# Engineering an Antibody Fv Against Thioredoxin

Thioredoxin is a small redox protein that reduces disulfide bonds through a pair of active-site cysteines.

Target sequence: MIVELKDDSLQQLISEEKNVVVQFSAGWCGNCRVMKPKFKKLASETENLKFVLVDAEKFPESRKMANVDNLPTFATFKNGELVNQVQTNKFELLKDLVNEVASN

Starting Fv: VH: EVQLVQSGAEVKKPGESLKISCKGSGYNFNLLWVGWVRQMPGKGLEWMGYIFPGDSDTRYSEKFKVQVTISADKSISTAYLQWSSLKASDTAMYYCARLLDYDEDDYESGVWGQGTLVTVSS VL: DIVMTQTPLSLSVTPGQPASISCRSSQSLVDSNGNSTLHWYLQKPGQSPQLLIYEVSNLLSGVPDRFSGSGSGTDFTLKISRVEAEDVGVYYCMQSLKGIETFGQGTKVEIK

Predicted complex (target, then binder):
């Protein structure tokens, strides 16, 4: 299941879900564009995990939920708490991040 | 095989509208970015914008933002480039292309349509 | 927008001789992983553009090893060690660090 965040409400969303994976992005970000298809592919293949797309420039309070120094940043949340994150344009690293939170 | 097949050449007059198409096949159209590149006669390449068909996320170059509309119909795996009022300066070759993807799992970079020549003259 | 500047804009080469094309970006193309997001395309006469090299130096499958790419940051080079007739066309560098992606002006390579 994948959701594109429409307002600055990521904290509420992660408090309502057991496991969440977030892609922090911006429209100008080339690697974010490259990674969006990979993120969506994993969302279609992974059950019991909420995938969320967040515009890190439009939604500053949501951005604060992780350490977003560069884009894209992928972050995992379990029971409302940040578990791990990675900044990457490589699918394998994103897969590893997702598998970590899904298996716990 | 992965293909992008574009609609045929167009000859139009200034002020007329136009919608050209790009049909993708051989891959999941809704999961990959597709965009449009302009090449004016004797000139270089310039990205106009692109769309992610699965959710209609659409991005434009500032140069083209108000000049064209990019859209997609995901039910028929087709992207569109559209002008409401053509100018002579719109005379160019237009390519659709999948955006660069060099990831080892989905390594089908460099898929471009054959081009659509648009000629606008009185 | 990131401006990509190629030199020379035209290059006439004797068959079998080397060719070198320079590309400079208006800002660093290094991403958060330390990779430079600079790519090279060739548009042969009458054809659609085709990718040759991605992320500076990685040749696509099927691209002859007489092609090579180098550089980092803002300065990049495409080299052809021995130009052949099939190498004629217009070469473009392209950045993908920031959208919308931008091409250089192109370098026309021809045989003299």
């Amino acid at each position: 299941m994948i959701v594109e965040l429409k307002d600055d409400s990521l904290q509420q969303l992660i408090s309502e879900e057991k496991n969440v994976v977030v892609q922090f992005s911006a429209g100008w970000c080339g690697n974010c564009r490259v990674m969006k298809p990979k993120f969506k592919k994993l969302a279609s293949e992974t059950e019991n995990l909420k995938f969320v797309l967040v515009d890190a420039e439009k939604f500053p309070e949501s951005r604060k939920m992780a350490n977003v120094d560069n884009l894209p940043t992928f972050a995992t949340f379990k029971n409302g708490e940040l578990v791990n994150q990675v900044q990457t344009n490589k699918f394998e690293l994103l897969k590893d991040l997702v598998n970590e939170v899904a298996s716990n | 095989e992965v293909q992008l097949v574009q609609s045929g050449a167009e000859v139009k007059k200034p002020g007329e509208s136009l919608k050209i198409s790009c049909k993708g096949s051989g891959y999941n159209f809704n999961l990959l970015w597709v965009g449009w590149v302009r090449q004016m006669p004797g000139k270089g390449l310039e990205w106009m914008g692109y769309i992610f068909p699965g959710d209609s996320d659409t991005r434009y170059s500032e140069k083209f933002k108000v000049q064209v509309t990019i859209s997609a119909d995901k039910s028929i795996s087709t992207a569109y480039l559209q002008w409401s009022s053509l100018k002579a300066s719109d005379t160019a070759m237009y390519y659709c292309a999948r955006l660069l993807d060099y990831d080892e799992d989905d390594y089908e970079s460099g898929v471009w349509g054959q081009g659509t020549l648009v000629t606008v003259s009185s | 927008d990131i401006v990509m500047t190629q030199t020379p804009l035209s290059l006439s080469v004797t068959p079998g001789q080397p060719a070198s094309i320079s590309c400079r970006s208006s800002q660093s193309l290094v991403d958060s992983n330390g990779n430079s997001t600079l790519h090279w395309y060739l548009q042969k006469p009458g054809q659609s553009p085709q990718l040759l090299i991605y992320e500076v130096s990685n040749l696509l499958s099927g691209v002859p090893d007489r092609f090579s790419g180098s550089g980092s940051g803002t300065d990049f080079t495409l080299k052809i060690s021995r130009v052949e007739a099939e190498d004629v066309g217009v070469y473009y560098c392209m950045q993908s660090l920031k959208g919308i992606e931008t091409f250089g002006q192109g370098t026309k390579v021809e045989i003299k």

The site on the target runs from the loop at Ala26 to Cys29 into the helix bearing Arg33, Lys36, Pro37, Lys38 and Lys40. It also includes Glu4, Asn70, Leu71 and the stretch from Gln87 to Glu92.

Binder residues are labelled VH or VL, and all others belong to the target. Numbering is sequential along each chain and follows no antibody scheme. Nothing here has been measured; both structures and outcomes are computed predictions. Each trial modifies the best design so far, called the incumbent.

## Trial 1: VH Arg59 to Leu

VH Arg59, in CDR-H2, rests against target Gly27 and hydrogen bonds to its backbone. Computationally, the binder carrying leucine binds comparably to the incumbent, so the starting design stays.

The leucine lies against target Arg33 instead, and the VL Gly99 backbone gains a hydrogen bond to that arginine. Gains and losses may cancel.

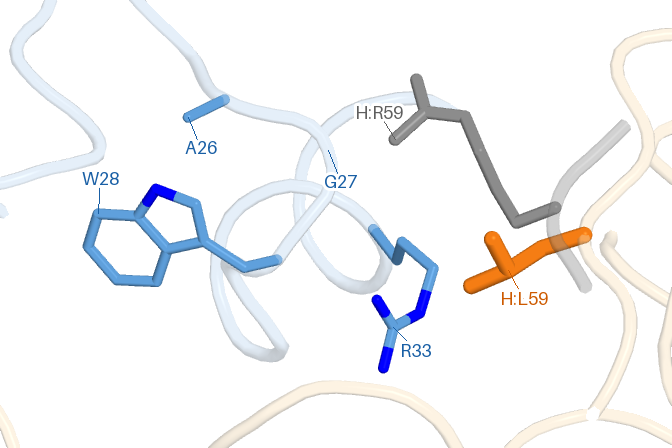
VH Arg59 to Leu near target Gly27 and Arg33, with the old side chain gray, the new one orange and target residues blue. These views use one predicted model apiece and draw its polar contacts as dashes; the description keeps to bonds found in a majority of the models.

## Trial 2: VH Glu104 to Asp

VH Glu104, in CDR-H3, makes no lasting contact with the target. For the aspartate variant, the predicted result is parity with the incumbent.

The shorter side chain keeps the charge and also finds no partner, which probably explains the tie. Glutamate stays.

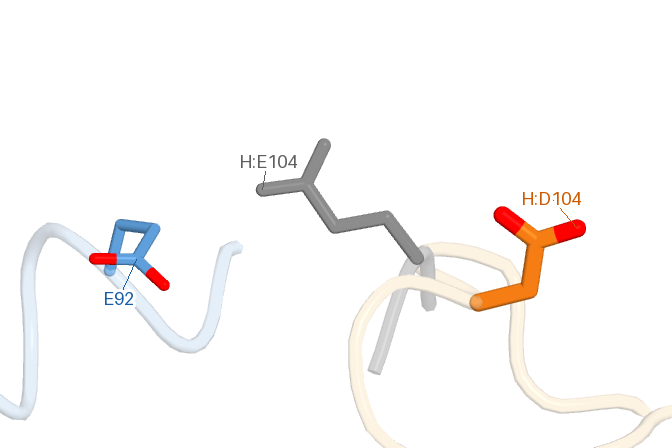
VH Glu104 to Asp, shown with target Glu92.

## Trial 3: VL Gly99 to Leu

VL Gly99, in CDR-L3, shares a main-chain hydrogen bond with target Trp28. Applied to this binder, the mutation to leucine is predicted to benefit binding, and it joins the incumbent.

The bond survives, and the new side chain nestles against target Trp28, Cys29, Gly30 and Arg33. Covering this largely nonpolar patch apparently outweighs the contacts lost elsewhere: VH Leu31 with target Lys40, VH Trp33 with target Lys36, and the hydrogen bond from VH Tyr50 to target Arg33.

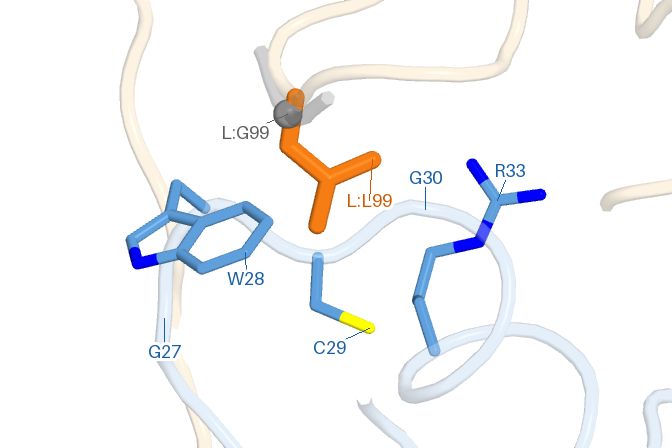
VL Gly99 to Leu, with target Trp28, Cys29, Gly30 and Arg33.

## Trial 4: VH Asp103 to Met

VH Asp103, in CDR-H3, lies against target Lys38 and Phe91 and hydrogen bonds to the latter's backbone. The prediction for methionine is that binding stays flat, and the incumbent stands.

Methionine loses the hydrogen bond but contacts target Lys38 and Asn89, perhaps an even exchange.

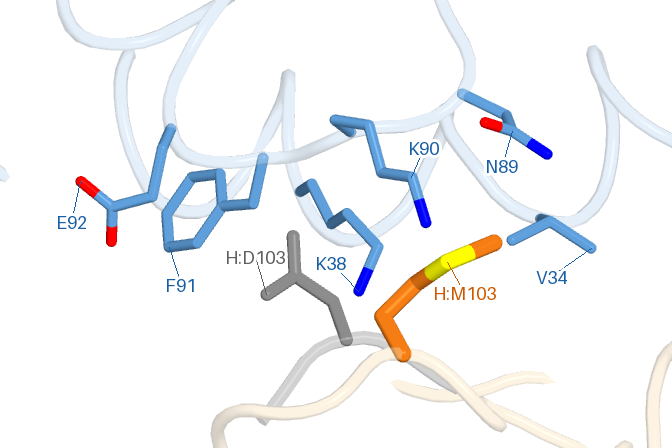
VH Asp103 to Met, with target Lys38, Asn89 and Phe91.

## Trial 5: VH Gly54 to Asp

VH Gly54, in CDR-H2, has no persistent target contact. The binder bearing aspartate is predicted to outperform the incumbent, and replaces it.

The new carboxylate forms a salt bridge with target Lys40. The gain likely comes from placing a complementary charge beside this basic helix.

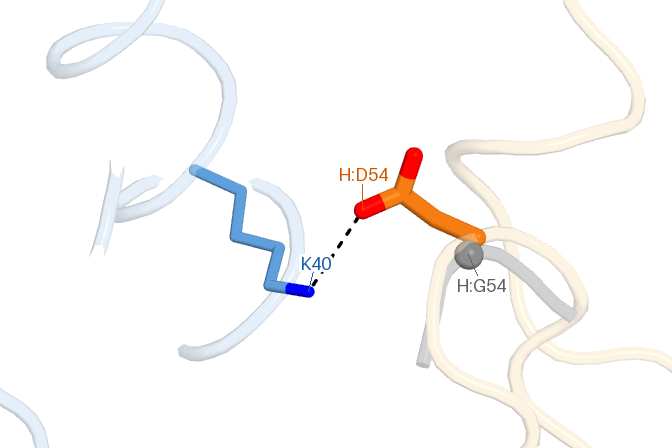
VH Gly54 to Asp, with target Lys40.

## Trial 6: VH Phe52 to Met

The ring of VH Phe52, in CDR-H2, spans target Lys36, Pro37 and Lys40. Introduced here, methionine is a neutral change for modelled binding and is not retained.

It still reaches target Lys36 and Pro37, while VH Leu31 now meets target Lys40 and VH Leu32 meets target Pro37. A long hydrophobic side chain, helped by its neighbours, seems able to stand in for the ring.

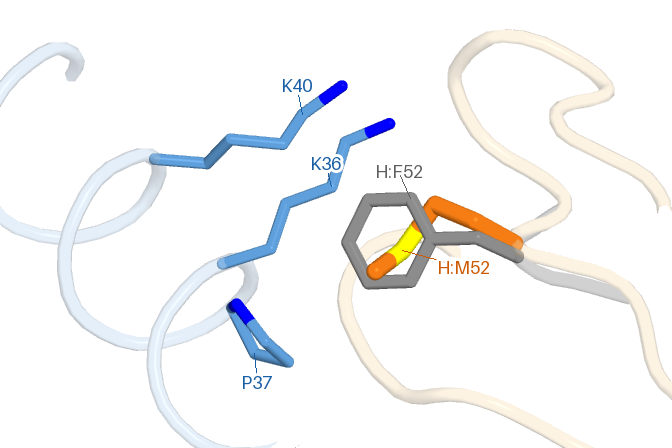
VH Phe52 to Met, with target Lys36, Pro37 and Lys40.

## Trial 7: VH Trp33 to Asp and VL Ser96 to Asn

VH Trp33, in CDR-H1, covers target Arg33 and Pro37 and hydrogen bonds to the arginine's backbone. VL Ser96, in CDR-L3, grazes target Gly30. Computationally, the binder carrying both mutations binds far less favorably than the incumbent and is set aside.

VH Asp33 contacts target Arg33 and forms a salt bridge, but loses the backbone bond and the proline contact. That arginine also trades its bridge with VL Glu101 for one with VH Asp57. VL Asn96 only brushes target Gly30 and Asn31. Losing the broad indole surface is a plausible cause, though neither mutation is tested alone.

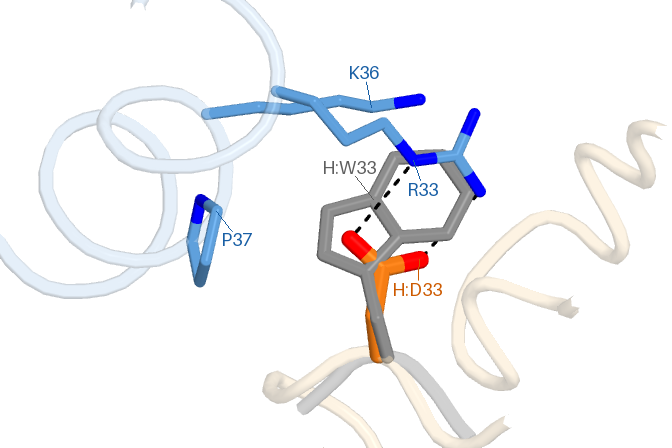
VH Trp33 to Asp, with target Arg33, Lys36 and Pro37.

## Trial 8: VH Asp57 to Asn and VH Asp103 to Ser

VH Asp57, in CDR-H2, forms a salt bridge with target Lys36, while VH Asp103 now only skims target Lys38 and Phe91. When binding is modelled for this variant, the result is a loss relative to the incumbent, so both aspartates stay.

VH Asn57 scarcely reaches target Lys36, although VH Trp33 regains contact with it. VH Ser103 hydrogen bonds to target Lys38. The missing salt bridge may be responsible, as may the overall loss of negative charge.

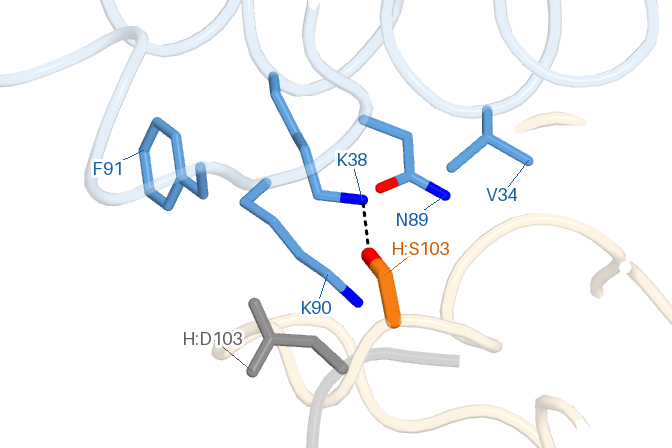
VH Asp103 to Ser, with target Lys38 and Phe91.

## Trial 9: VH Gly110 to His and VL Asn35 to Tyr

Neither VH Gly110, in CDR-H3, nor VL Asn35, in CDR-L1, consistently touches the target. Together, the mutations are predicted to be neutral for binding, and neither is kept.

The histidine finds no partner, while the tyrosine leans on target Lys90, apparently adding little.

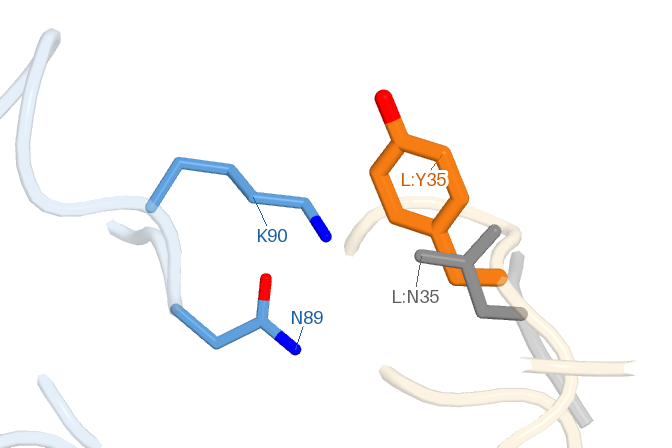
VL Asn35 to Tyr, with target Asn89 and Lys90.

## Trial 10: VH Phe52 to Val and VH Asp101 to Gln

VH Phe52 covers target Lys36, Pro37 and Lys40, and VH Asp101, in CDR-H3, forms a salt bridge with target Lys38. The call for this pair is that predicted binding is sharply down. The incumbent stands.

Valine retains only a faint contact with target Lys40, and glutamine merely grazes target Val34 and Lys38. Lost packing and lost charge pairing could both contribute, and their shares cannot be separated.

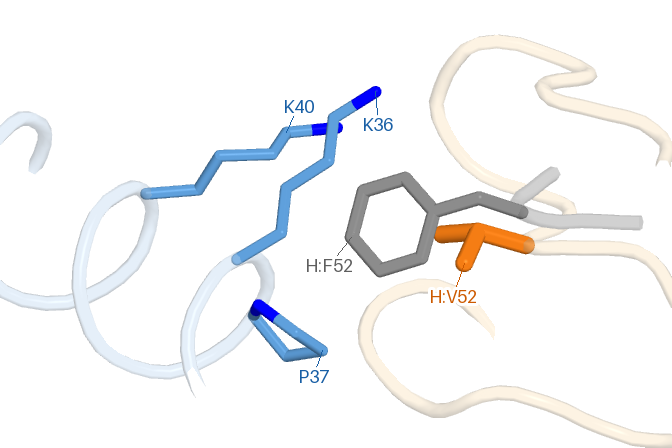
VH Phe52 to Val, with target Lys36, Pro37 and Lys40.

## Trial 11: VH Asp57 to Trp and VL Asp31 to Gln

VH Asp57 pairs with target Lys36, and VL Asp31, in CDR-L1, hydrogen bonds to target Asn31. The binder bearing both mutations is predicted to underperform the incumbent by a wide margin and is dropped.

Tryptophan gives up the salt bridge and rests on target Gly27, while glutamine hydrogen bonds to target Asn31 and Asn89. As in trial 8, a decline accompanies removal of VH Asp57, which suggests its charge matters without isolating it.

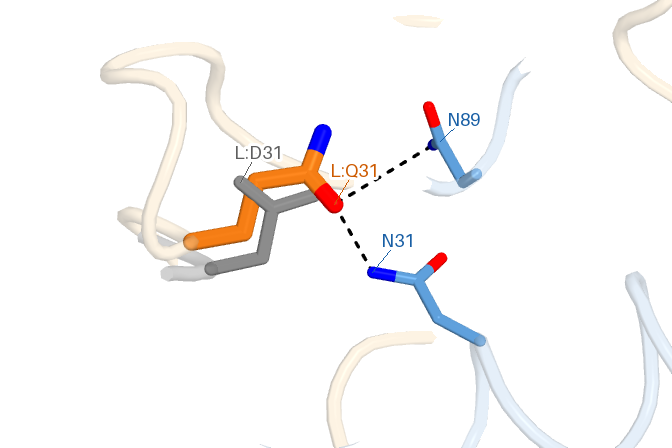
VL Asp31 to Gln, with target Asn31 and Asn89.

## Trial 12: VL Leu59 to Arg

VL Leu59, in CDR-L2, has no stable target contact. Introduced here, arginine is a neutral change for computed binding, so leucine stays.

The arginine also engages nothing on the target, probably because the position lies outside the interface.

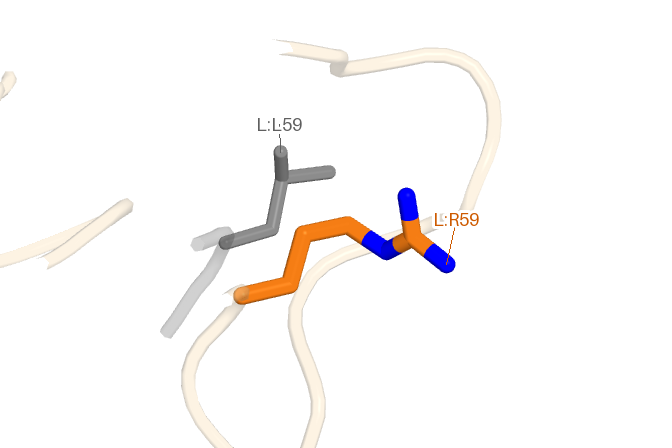
VL Leu59 to Arg, with no target residue near enough to draw.

## Trial 13: VH Asp103 to Phe

VH Asp103 lightly touches target Lys38 and Phe91. Computationally, the binder carrying phenylalanine binds comparably to the incumbent, which is retained.

The ring only brushes target Lys38. Since methionine also ties, this position appears tolerant of large nonpolar side chains.

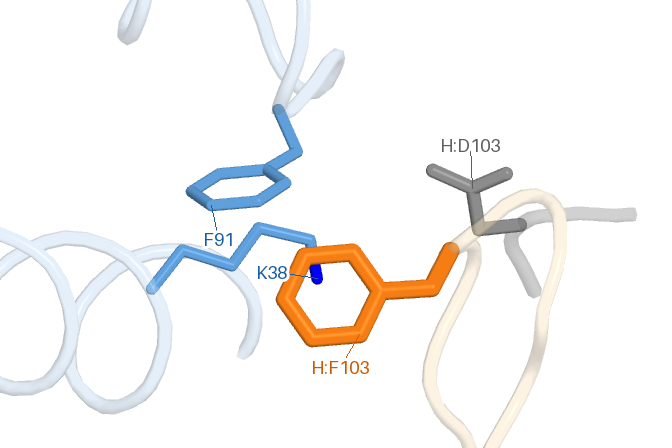
VH Asp103 to Phe, with target Lys38 and Phe91.

## Trial 14: VH Leu32 to Glu and VH Leu100 to Pro

VH Leu32, in CDR-H1, grazes target Pro37, and VH Leu100, in CDR-H3, grazes target Arg33. When binding is modelled for this variant, the result is a gain over the incumbent, and both mutations carry forward.

The glutamate still only skims target Pro37, and the proline makes no lasting contact. Elsewhere, VH Leu31 settles against target Lys40, the VH Tyr102 backbone hydrogen bonds to target Lys90, and VH Asp103 bonds to the backbone of target Phe91. Proline may favor a useful loop shape, and glutamate may complement the basic surface, but neither can be credited alone.

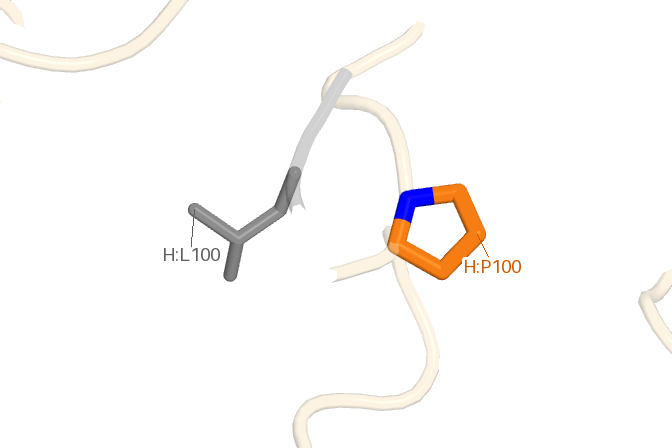
VH Leu100 to Pro, with no target residue close enough to show.

## Trial 15: VL Asp31 to Ser

VL Asp31 hydrogen bonds to target Asn31. Applied to this binder, the mutation to serine is predicted to be neutral for binding and is not adopted.

Serine hardly reaches target Asn31, and VH Asp105 sits near the like-charged target Glu92. A new hydrogen bond from VL Ser32 to the backbone of target Leu71 may compensate.

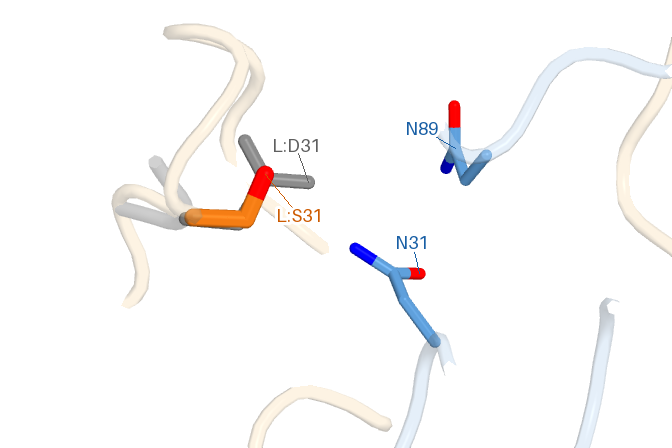
VL Asp31 to Ser, with target Asn31 and Asn89.

## Trial 16: VL Asp31 to Asn

VL Asp31, still bonded to target Asn31, now becomes its uncharged amide counterpart. The call is that predicted binding is down, so aspartate stays.

Like serine, asparagine keeps only a glancing contact with target Asn31, but no replacement bond appears nearby. That difference may explain why it fares worse.

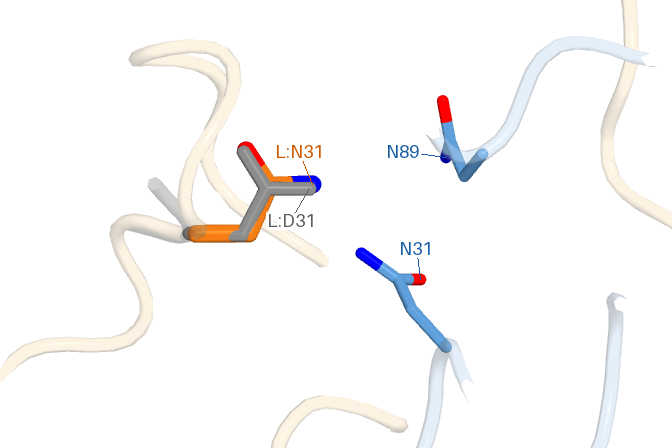
VL Asp31 to Asn, with target Asn31 and Asn89.

## The final design

The best design combines VL Gly99 to Leu, VH Gly54 to Asp, VH Leu32 to Glu and VH Leu100 to Pro. It is predicted to bind far better than the start, and its interface is modelled with confidence.

Final Fv: VH: EVQLVQSGAEVKKPGESLKISCKGSGYNFNLEWVGWVRQMPGKGLEWMGYIFPDDSDTRYSEKFKVQVTISADKSISTAYLQWSSLKASDTAMYYCARLPDYDEDDYESGVWGQGTLVTVSS VL: DIVMTQTPLSLSVTPGQPASISCRSSQSLVDSNGNSTLHWYLQKPGQSPQLLIYEVSNLLSGVPDRFSGSGSGTDFTLKISRVEAEDVGVYYCMQSLKLIETFGQGTKVEIK

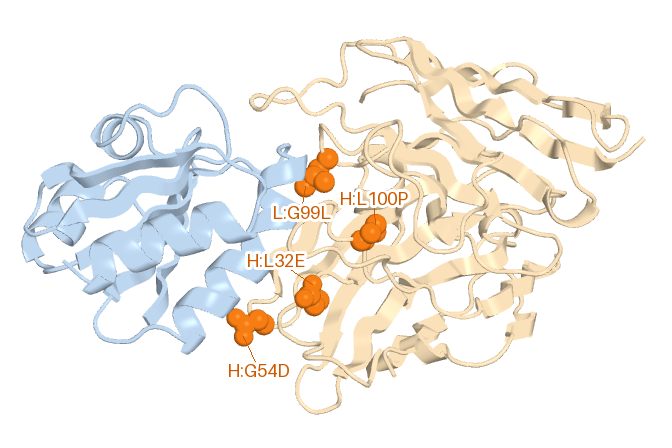
The final complex, with the target pale blue, the binder pale orange and side chains that differ from the start as orange spheres.

## What this target wants from a binder

The predictions favor acidic side chains facing the target's basic residues. VH Asp54, VH Asp55 and VH Asp57 between them engage target Lys36 and Lys40, while VH Asp101, VH Asp106 and the more replaceable VH Asp103 surround target Lys38. VL Glu101 pairs with target Arg33, and VL Glu55 with target Lys90.

They also favor substantial nonpolar side chains among those charges: tryptophan at VH 33 and phenylalanine or methionine at VH 52 around target Pro37, and leucine at VL 99 against the active-site loop. Aspartate or serine suits VL 31, and glutamate at VH 32 with proline at VH 100 is favored as a pair.

The predictions argue against asparagine at VL 31. On the evidence of paired mutations only, they also discourage small side chains at VH 33 or VH 52 and removal of the charge at VH 57 or VH 101.